Mutating an antibody Fv against the N-terminal domain of RimO

The target was the MTTase N-terminal domain of the ribosomal protein uS12 methylthiotransferase RimO from Gloeobacter violaceus: ATIAVTHLGCEKNRIDTEHMLGLLAQAGYQIDSDEDKAEYVLVNTCSFIGPARTESVRTLVNLAEQGKKIIIAGCLPQMFRDELLKEIPEAVAIVGTGDYHRIVEVVERSRT

The starting binder was this antibody Fv: VH: QITLKESGPTLVKPTQTLTLTCTVSGFDLTEWNVHWIRQPPGKALEWLGVIDYDGDTNYNAAFMSRLTITKDNSKNQVVLTMNNMDPVDTATYYCARESILSPDPGYWGQGTLVTVSS VL: DIQMTQSPSSLSASVGDRVTITCKASQDISDDLAWYQQKPGKAPKLLIYDAKRRITGVPDRFSGSGYGTDFTFTISSLQPEDIATYFCQQSHEGPMTFGQGTKLEIK

This is the structural model for those sequences.
Amino acid sequence: ATIAVTHLGCEKNRIDTEHMLGLLAQAGYQIDSDEDKAEYVLVNTCSFIGPARTESVRTLVNLAEQGKKIIIAGCLPQMFRDELLKEIPEAVAIVGTGDYHRIVEVVERSRT
Amino acid sequence: QITLKESGPTLVKPTQTLTLTCTVSGFDLTEWNVHWIRQPPGKALEWLGVIDYDGDTNYNAAFMSRLTITKDNSKNQVVLTMNNMDPVDTATYYCARESILSPDPGYWGQGTLVTVSS
Amino acid sequence: DIQMTQSPSSLSASVGDRVTITCKASQDISDDLAWYQQKPGKAPKLLIYDAKRRITGVPDRFSGSGYGTDFTFTISSLQPEDIATYFCQQSHEGPMTFGQGTKLEIK
Repeated sequence: ATIAVTHLGCEKNRIDTEHMLGLLAQAGYQIDSDEDKAEYVLVNTCSFIGPARTESVRTLVNLAEQGKKIIIAGCLPQMFRDELLKEIPEAVAIVGTGDYHRIVEVVERSRT
Repeated sequence: QITLKESGPTLVKPTQTLTLTCTVSGFDLTEWNVHWIRQPPGKALEWLGVIDYDGDTNYNAAFMSRLTITKDNSKNQVVLTMNNMDPVDTATYYCARESILSPDPGYWGQGTLVTVSS
Repeated sequence: DIQMTQSPSSLSASVGDRVTITCKASQDISDDLAWYQQKPGKAPKLLIYDAKRRITGVPDRFSGSGYGTDFTFTISSLQPEDIATYFCQQSHEGPMTFGQGTKLEIK
């Protein structure tokens, strides 16, 4: 499976996202910068910054309309997380910064 | 569960100041924008203004000379103050939280009818 | 301010009918348009955002389309519980502005 990444206005999560992409590459996933070709898109988000939240949500909606499977990476409050998954069922996984080591497990679970 | 509830006087005399309090539950005012919107009887909704997550405000220019929106994050309260009320200001007043998916108001209070008459 | 003009102002239809309501913006608003349902004495309920995307739980008989200035809201098969006033609203540019509404009744 091919995974692309989208970096949204929050630089704090970039290092963690790059680590997760490394783990996915080790597991045999193809990492591609071209979102148009990827089956999965890993979206780096920041839930506590208003303008960044707006940008992140618009990106998620656009990817959902394209039929992409979305993996959300970031630190999100539980209530925001619950509301988001309700509204965007194309989001197949949410991974917090403390759980980046489990990204392969999370993605494999979403493929069944 | 996300809720918003408007409270305050239902009858105000012309020239008086209206103060309405929106009490919120189920979300954090430090993370979400809250709008005030009114609907005169039988008429279209009118957007009054917004207070954003960090406390900045934007007001409809038609009302900005007499409109103030404030909030107290620790009390879960957003307060609308409107000076110099006039009978044309008779309306149902709503507070609303933005939707998670768009800036549109997605969670609304039940509204409170404010009548301005002598 | 961006003016939102709805038509028709009222509409009467039978259960099962396809109902179409239009909304025209006074300037290009991209797809920054929402549709609301309001029943008497109740707050508006957001049904559709970004011109075409349904809020979760909104029946799929409700749909929207359009881009730019001309927008359409459709109920594919009218149900008795759909009696309400429907509004469009733009969020492209402040102040947010609303259409005057379309009152929908069952024959």

The site was largely helical, with hydrophobic residues such as Phe80 and Leu84 lying among charged ones such as Arg53, Glu83 and Glu87. In the starting model, the heavy-chain CDRs met the regions around Arg53 and Phe80, while CDR-L2 reached Val61, Lys86, Glu87 and Glu90. Binder residues carry the prefix H: or L: and are numbered sequentially along each chain, and target residues have no prefix. All structures and outcomes came from computation rather than experiment. Each variant was made from the current lead, the best design up to that point.

H:Y107F, in CDR-H3, was predicted to make the Fv bind no differently from the start. H:Tyr107 had rested against Glu83 and hydrogen-bonded to it. Phenylalanine kept only the packing, and the backbone of H:Ile100 gained a hydrogen bond to Arg53. The hydroxyl seemed dispensable, but the starting design remained the lead.

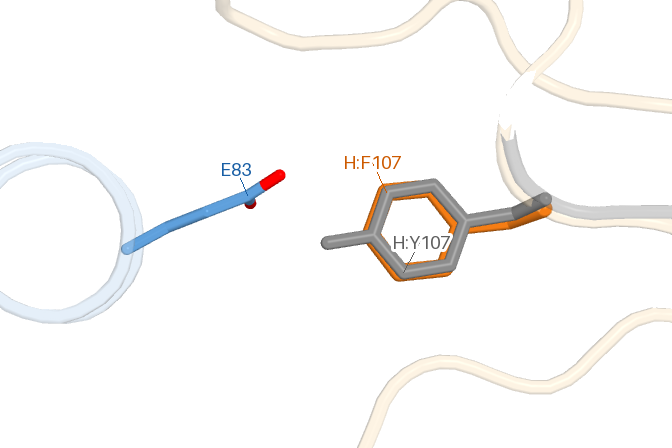
H:Y107F beside Glu83, with the old side chain in gray, the new one in orange and the target residue in blue. These views use one predicted model apiece and draw its polar contacts as dashes; the discussion ignores those that don't recur across predictions.

With H:R97S in CDR-H3 and L:R53D in CDR-L2, predicted binding deteriorated versus the current lead. H:Arg97 had formed a salt bridge with Glu83, while L:Arg53 had paired with Glu90 and leaned on Val61. The variant could not be placed reliably on the target and was dropped. Removing positive charges and adding a negative one probably suited this acidic surface poorly, though neither mutation could be blamed individually.

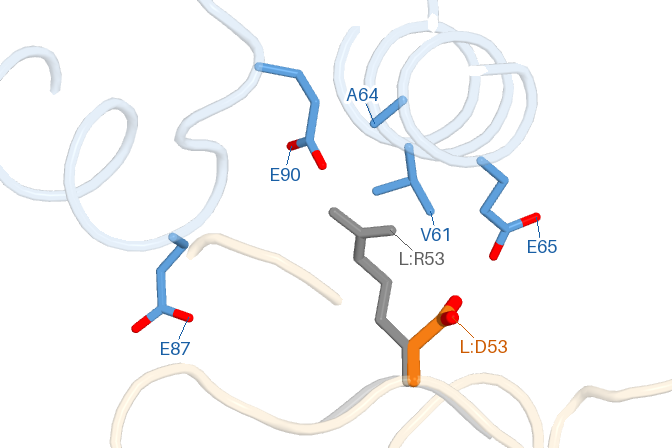
L:R53D laid onto the earlier design's pose, near Val61, Glu65, Glu87 and Glu90.

After H:I100F in CDR-H3 and L:K52R in CDR-L2, modelled binding improved. H:Ile100 had lain against Phe80, Glu83, Leu84 and Glu87, and phenylalanine kept these neighbours while also reaching Arg53 and Val57. L:Lys52 had only grazed Glu65, whereas arginine formed a salt bridge with it. Elsewhere, Glu83 lost its salt bridge to H:Arg97 and its hydrogen bond to H:Tyr107. Fuller packing, the new charge pair or both may have outweighed those losses, and the two mutations were carried forward together.

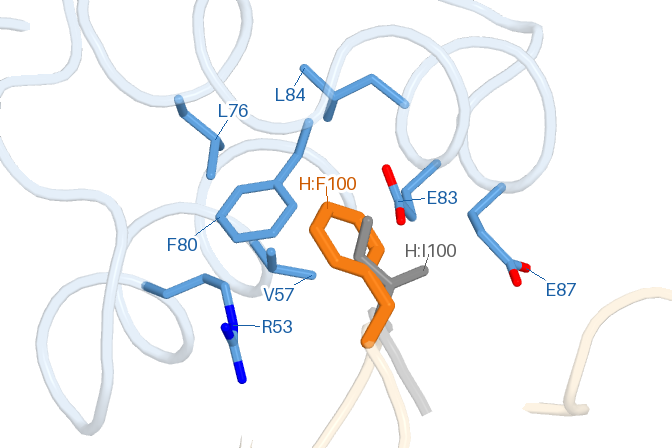
H:I100F among Arg53, Val57, Leu76, Phe80, Glu83, Leu84 and Glu87.

Predicted affinity for the H:E31M variant went up. In CDR-H1, H:Glu31 had offered only a backbone hydrogen bond to Arg53. Methionine preserved it and settled against Phe48, Met79 and Phe80. A flexible nonpolar side chain presumably matched this hydrophobic patch better than a carboxylate, which is costly to take out of water. This variant became the lead.

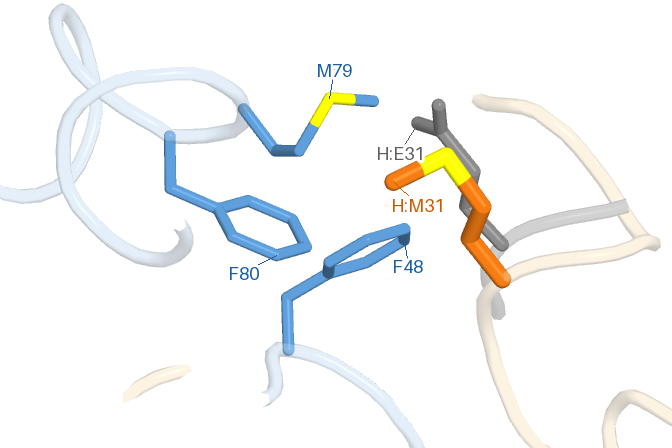
H:E31M with Phe48, Met79 and Phe80.

H:S102T, in CDR-H3, was computed to bind more strongly than the current lead. Serine had made no consistent contact, and threonine merely brushed Arg58. Meanwhile, L:Arg53 came close to the like charge of Arg58, and H:Phe100 lost its packing against Arg53. These contacts did not explain the gain. The mutation was kept in the lead.

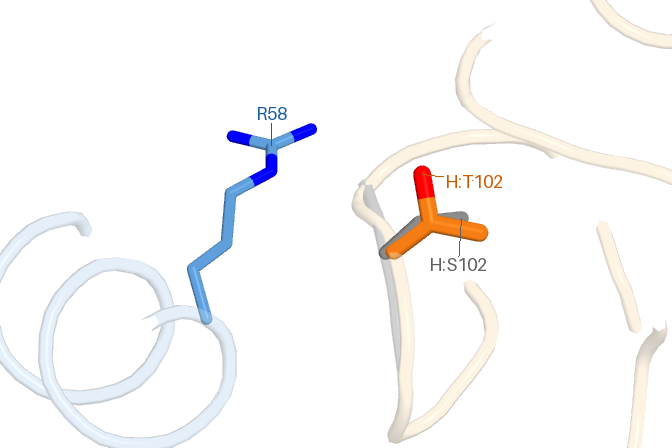
H:S102T beside Arg58.

H:L101Y, also in CDR-H3, greatly weakened predicted binding. Leucine had packed against Glu87. Tyrosine did so too, hydrogen-bonded to it and reached Val57 and Val61, but H:Pro103 lost its contact with Thr54. The bulky ring may have shifted the loop, so that a better-connected side chain came with a poorer fit overall. Leucine stayed.

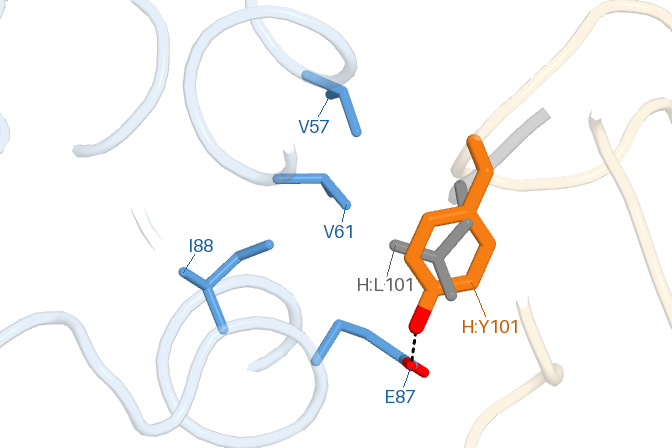
H:L101Y among Val57, Val61, Glu87 and Ile88.

L:D50S, in CDR-L2, was predicted to make the Fv bind far worse. The aspartate had formed a salt bridge with Arg58, while serine found no lasting partner. The hydrogen bond from L:Arg53 to Asn62 and the contact of H:Pro103 with Thr54 also disappeared, and extra packing by H:Phe100 and H:Leu101 did not compensate. A negative charge facing Arg58 appeared important, and the aspartate was retained.

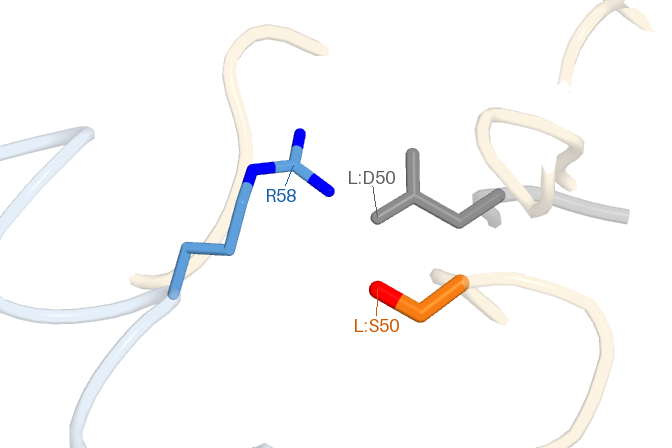
L:D50S beside Arg58.

With H:L101E, computed binding deteriorated sharply versus the current lead. Glutamate lay against Glu87 as leucine had, but now brought like charges together. H:Phe100 lost its own contact with Glu87 and H:Met31 its backbone bond to Arg53, although H:Phe100 gained packing elsewhere and L:Tyr49 hydrogen-bonded to Glu87. Repulsion probably added to the cost of losing leucine's fit, and the variant was set aside.

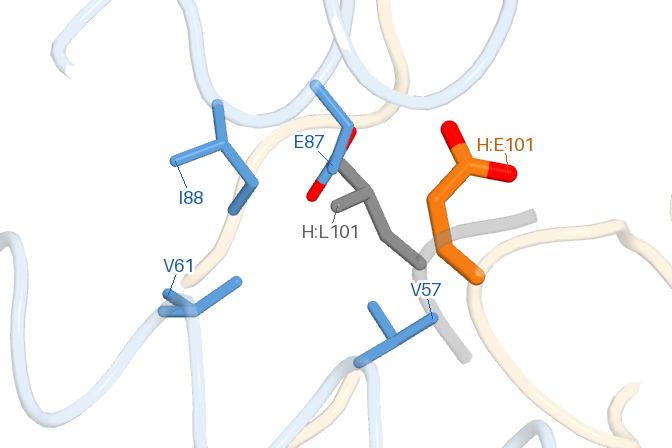
H:L101E among Val57, Val61, Glu87 and Ile88.

Modelled binding after H:F100H deteriorated greatly. The phenylalanine had nestled among Val57, Phe80, Glu83, Leu84 and Glu87, whereas the histidine variant gave no dependable bound structure. Histidine is aromatic but smaller and more polar, which suggested that a ring alone was not enough for this partly hydrophobic pocket. The lead was unchanged.

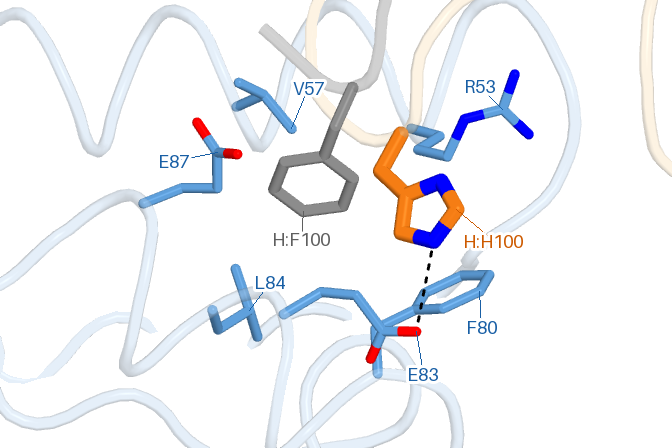
H:F100H with Arg53, Val57, Phe80, Glu83, Leu84 and Glu87.

Predicted affinity for the H:L101V variant went down, though less steeply than with tyrosine or glutamate. Valine kept the contact with Glu87 and added Val57, and H:Phe100 reached Leu76, so the contacts gave no clear reason for the decline. Together, the substitutions suggested a preference for an aliphatic side chain of leucine's length and shape. Leucine was again retained.

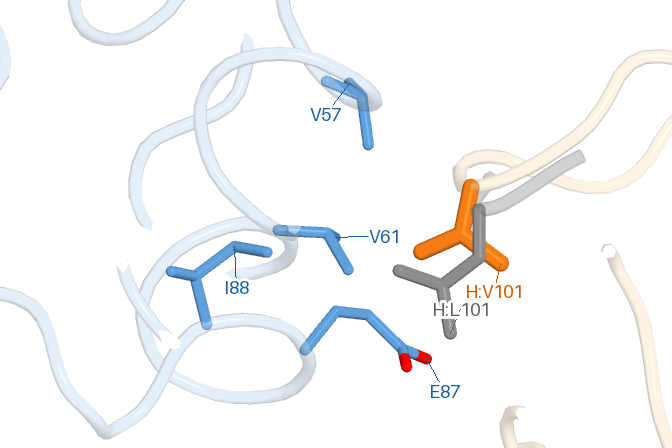
H:L101V among Val57, Val61, Glu87 and Ile88.

L:Y49F combined with L:R52S was computed to bind more weakly than the current lead. At framework position L:49, either ring made only glancing contact with Val61. Serine at L:52 gave up the salt bridge to Glu65, while H:Leu101 picked up Val57 and Ile88. The missing salt bridge was the most visible loss, but this variant could not separate its effect from that of the missing hydroxyl. Neither mutation was kept.

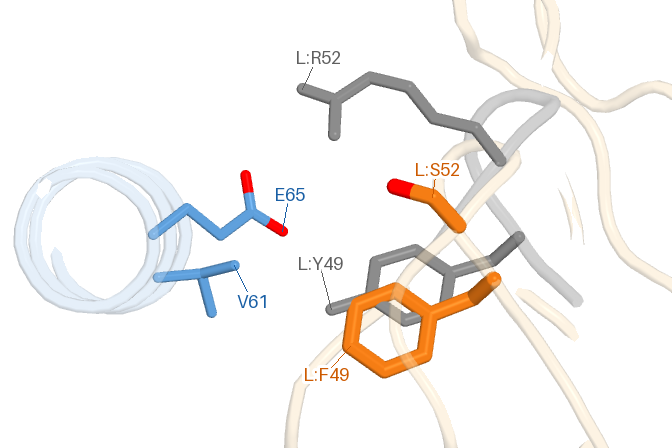
L:R52S and L:Y49F with Val61 and Glu65.

H:Y53N, in CDR-H2, together with H:F100N greatly weakened predicted binding. H:Tyr53 had covered the target loop residues Ile49 and Gly50, and H:Phe100 had occupied the pocket by Phe80 and Leu84. With both rings replaced by small polar amides, no trustworthy binding arrangement emerged. Loss of nonpolar packing was a likely cause, although each mutation's share was unknown. The pair was discarded.

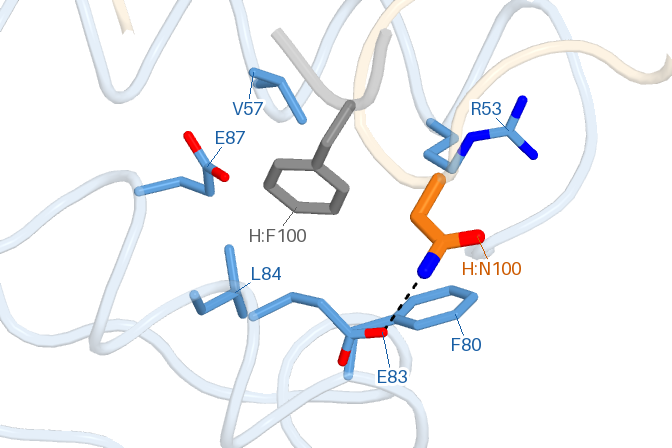
H:F100N with Arg53, Val57, Phe80, Glu83, Leu84 and Glu87.

L:R52Y was predicted to make the Fv bind about as well as the current lead. Tyrosine replaced the salt bridge to Glu65 with a hydrogen bond and packing against the same residue. A positive charge therefore seemed unnecessary here, but with no clear gain the lead kept its arginine.

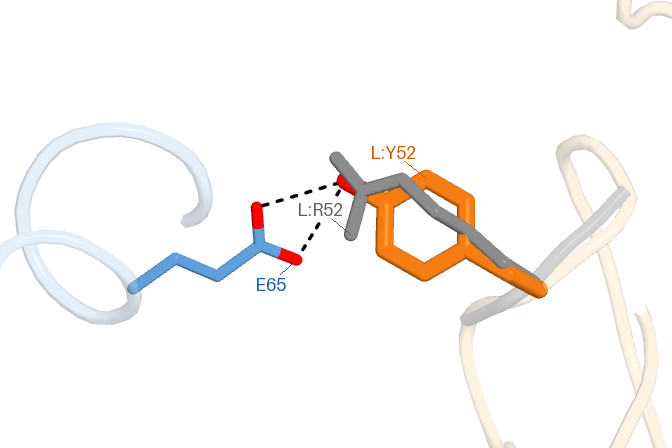
L:R52Y beside Glu65.

With L:Y49F alone, modelled binding deteriorated versus the current lead. The faint contact with Val61 vanished, L:Asp50 lost its salt bridge to Arg58, and L:Arg53 came away from Val61, although H:Leu101 again gained Val57 and Ile88. The hydroxyl may have helped position nearby residues, and tyrosine stayed. This mutation could also have accounted for the decline seen when it was paired with L:R52S.

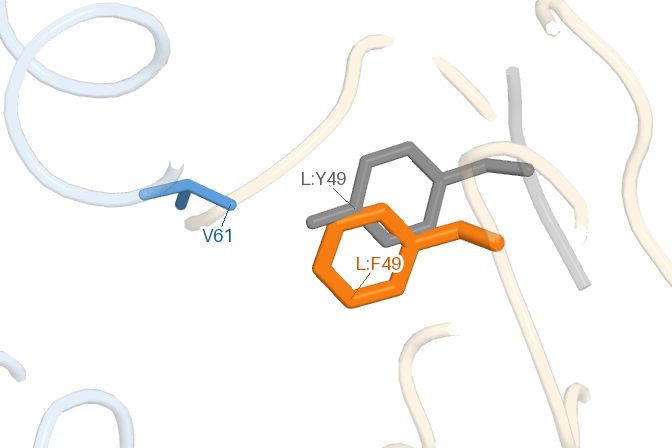
L:Y49F beside Val61.

Computed binding after H:F100R deteriorated severely. The variant could not be positioned with confidence, so its contacts were unknown. Glu83 and Glu87 might seem to invite a positive charge, but phenylalanine had also touched Val57, Phe80 and Leu84. As with histidine, the pocket appeared to prefer a hydrophobic occupant, and phenylalanine was retained.

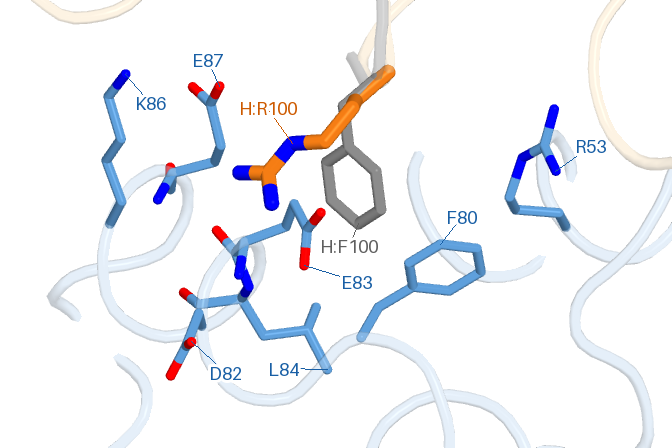
H:F100R laid onto the earlier design's pose, near Arg53, Phe80, Glu83, Leu84 and Glu87.

Predicted affinity for the L:R52H variant stayed about the same, and the lead did not change. Histidine only skimmed Glu65, so the arginine's salt bridge was lost at little apparent cost. This hinted that H:I100F had supplied more of the earlier joint gain than L:K52R, though neither was tested alone.

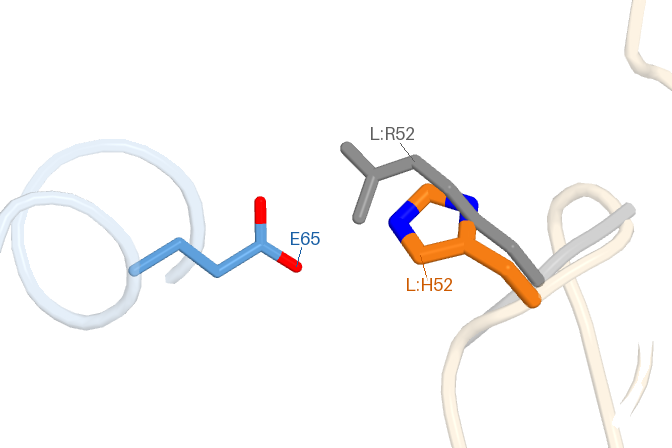
L:R52H beside Glu65.

The best design overall carried H:E31M, H:I100F, H:S102T and L:K52R. It was predicted to bind far better than the start, with moderate confidence in the modelled interface.

Its sequence was: VH: QITLKESGPTLVKPTQTLTLTCTVSGFDLTMWNVHWIRQPPGKALEWLGVIDYDGDTNYNAAFMSRLTITKDNSKNQVVLTMNNMDPVDTATYYCARESFLTPDPGYWGQGTLVTVSS VL: DIQMTQSPSSLSASVGDRVTITCKASQDISDDLAWYQQKPGKAPKLLIYDARRRITGVPDRFSGSGYGTDFTFTISSLQPEDIATYFCQQSHEGPMTFGQGTKLEIK

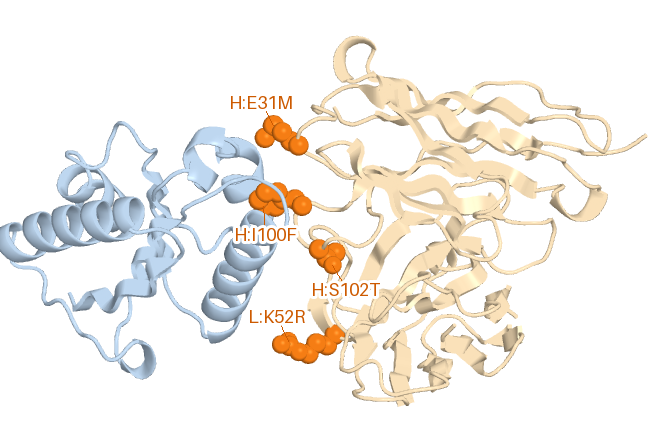
The whole final complex, with the target in pale blue, the binder in pale orange and the side chains that differ from the start as orange spheres.

Against this target, the predictions favored hydrophobic packing from the heavy chain: phenylalanine at H:100 among Val57, Phe80 and Leu84, methionine at H:31 on the patch around Phe48 and Met79, and leucine at H:101 against Glu87. Threonine was preferred to serine at H:102, for unclear reasons. H:Trp32, H:Tyr53 and the salt bridge from H:Glu98 to Arg53 also lined the modelled interface, but their individual worth was untested.

On the light chain, the predictions favored aspartate at L:50 opposite Arg58 and tyrosine at L:49, while L:52 accepted arginine, tyrosine or histidine near Glu65. They argued against polar or charged residues at H:100, against bulkier, shorter or acidic replacements at H:101, and against replacing H:Arg97 and L:Arg53 together with serine and aspartate.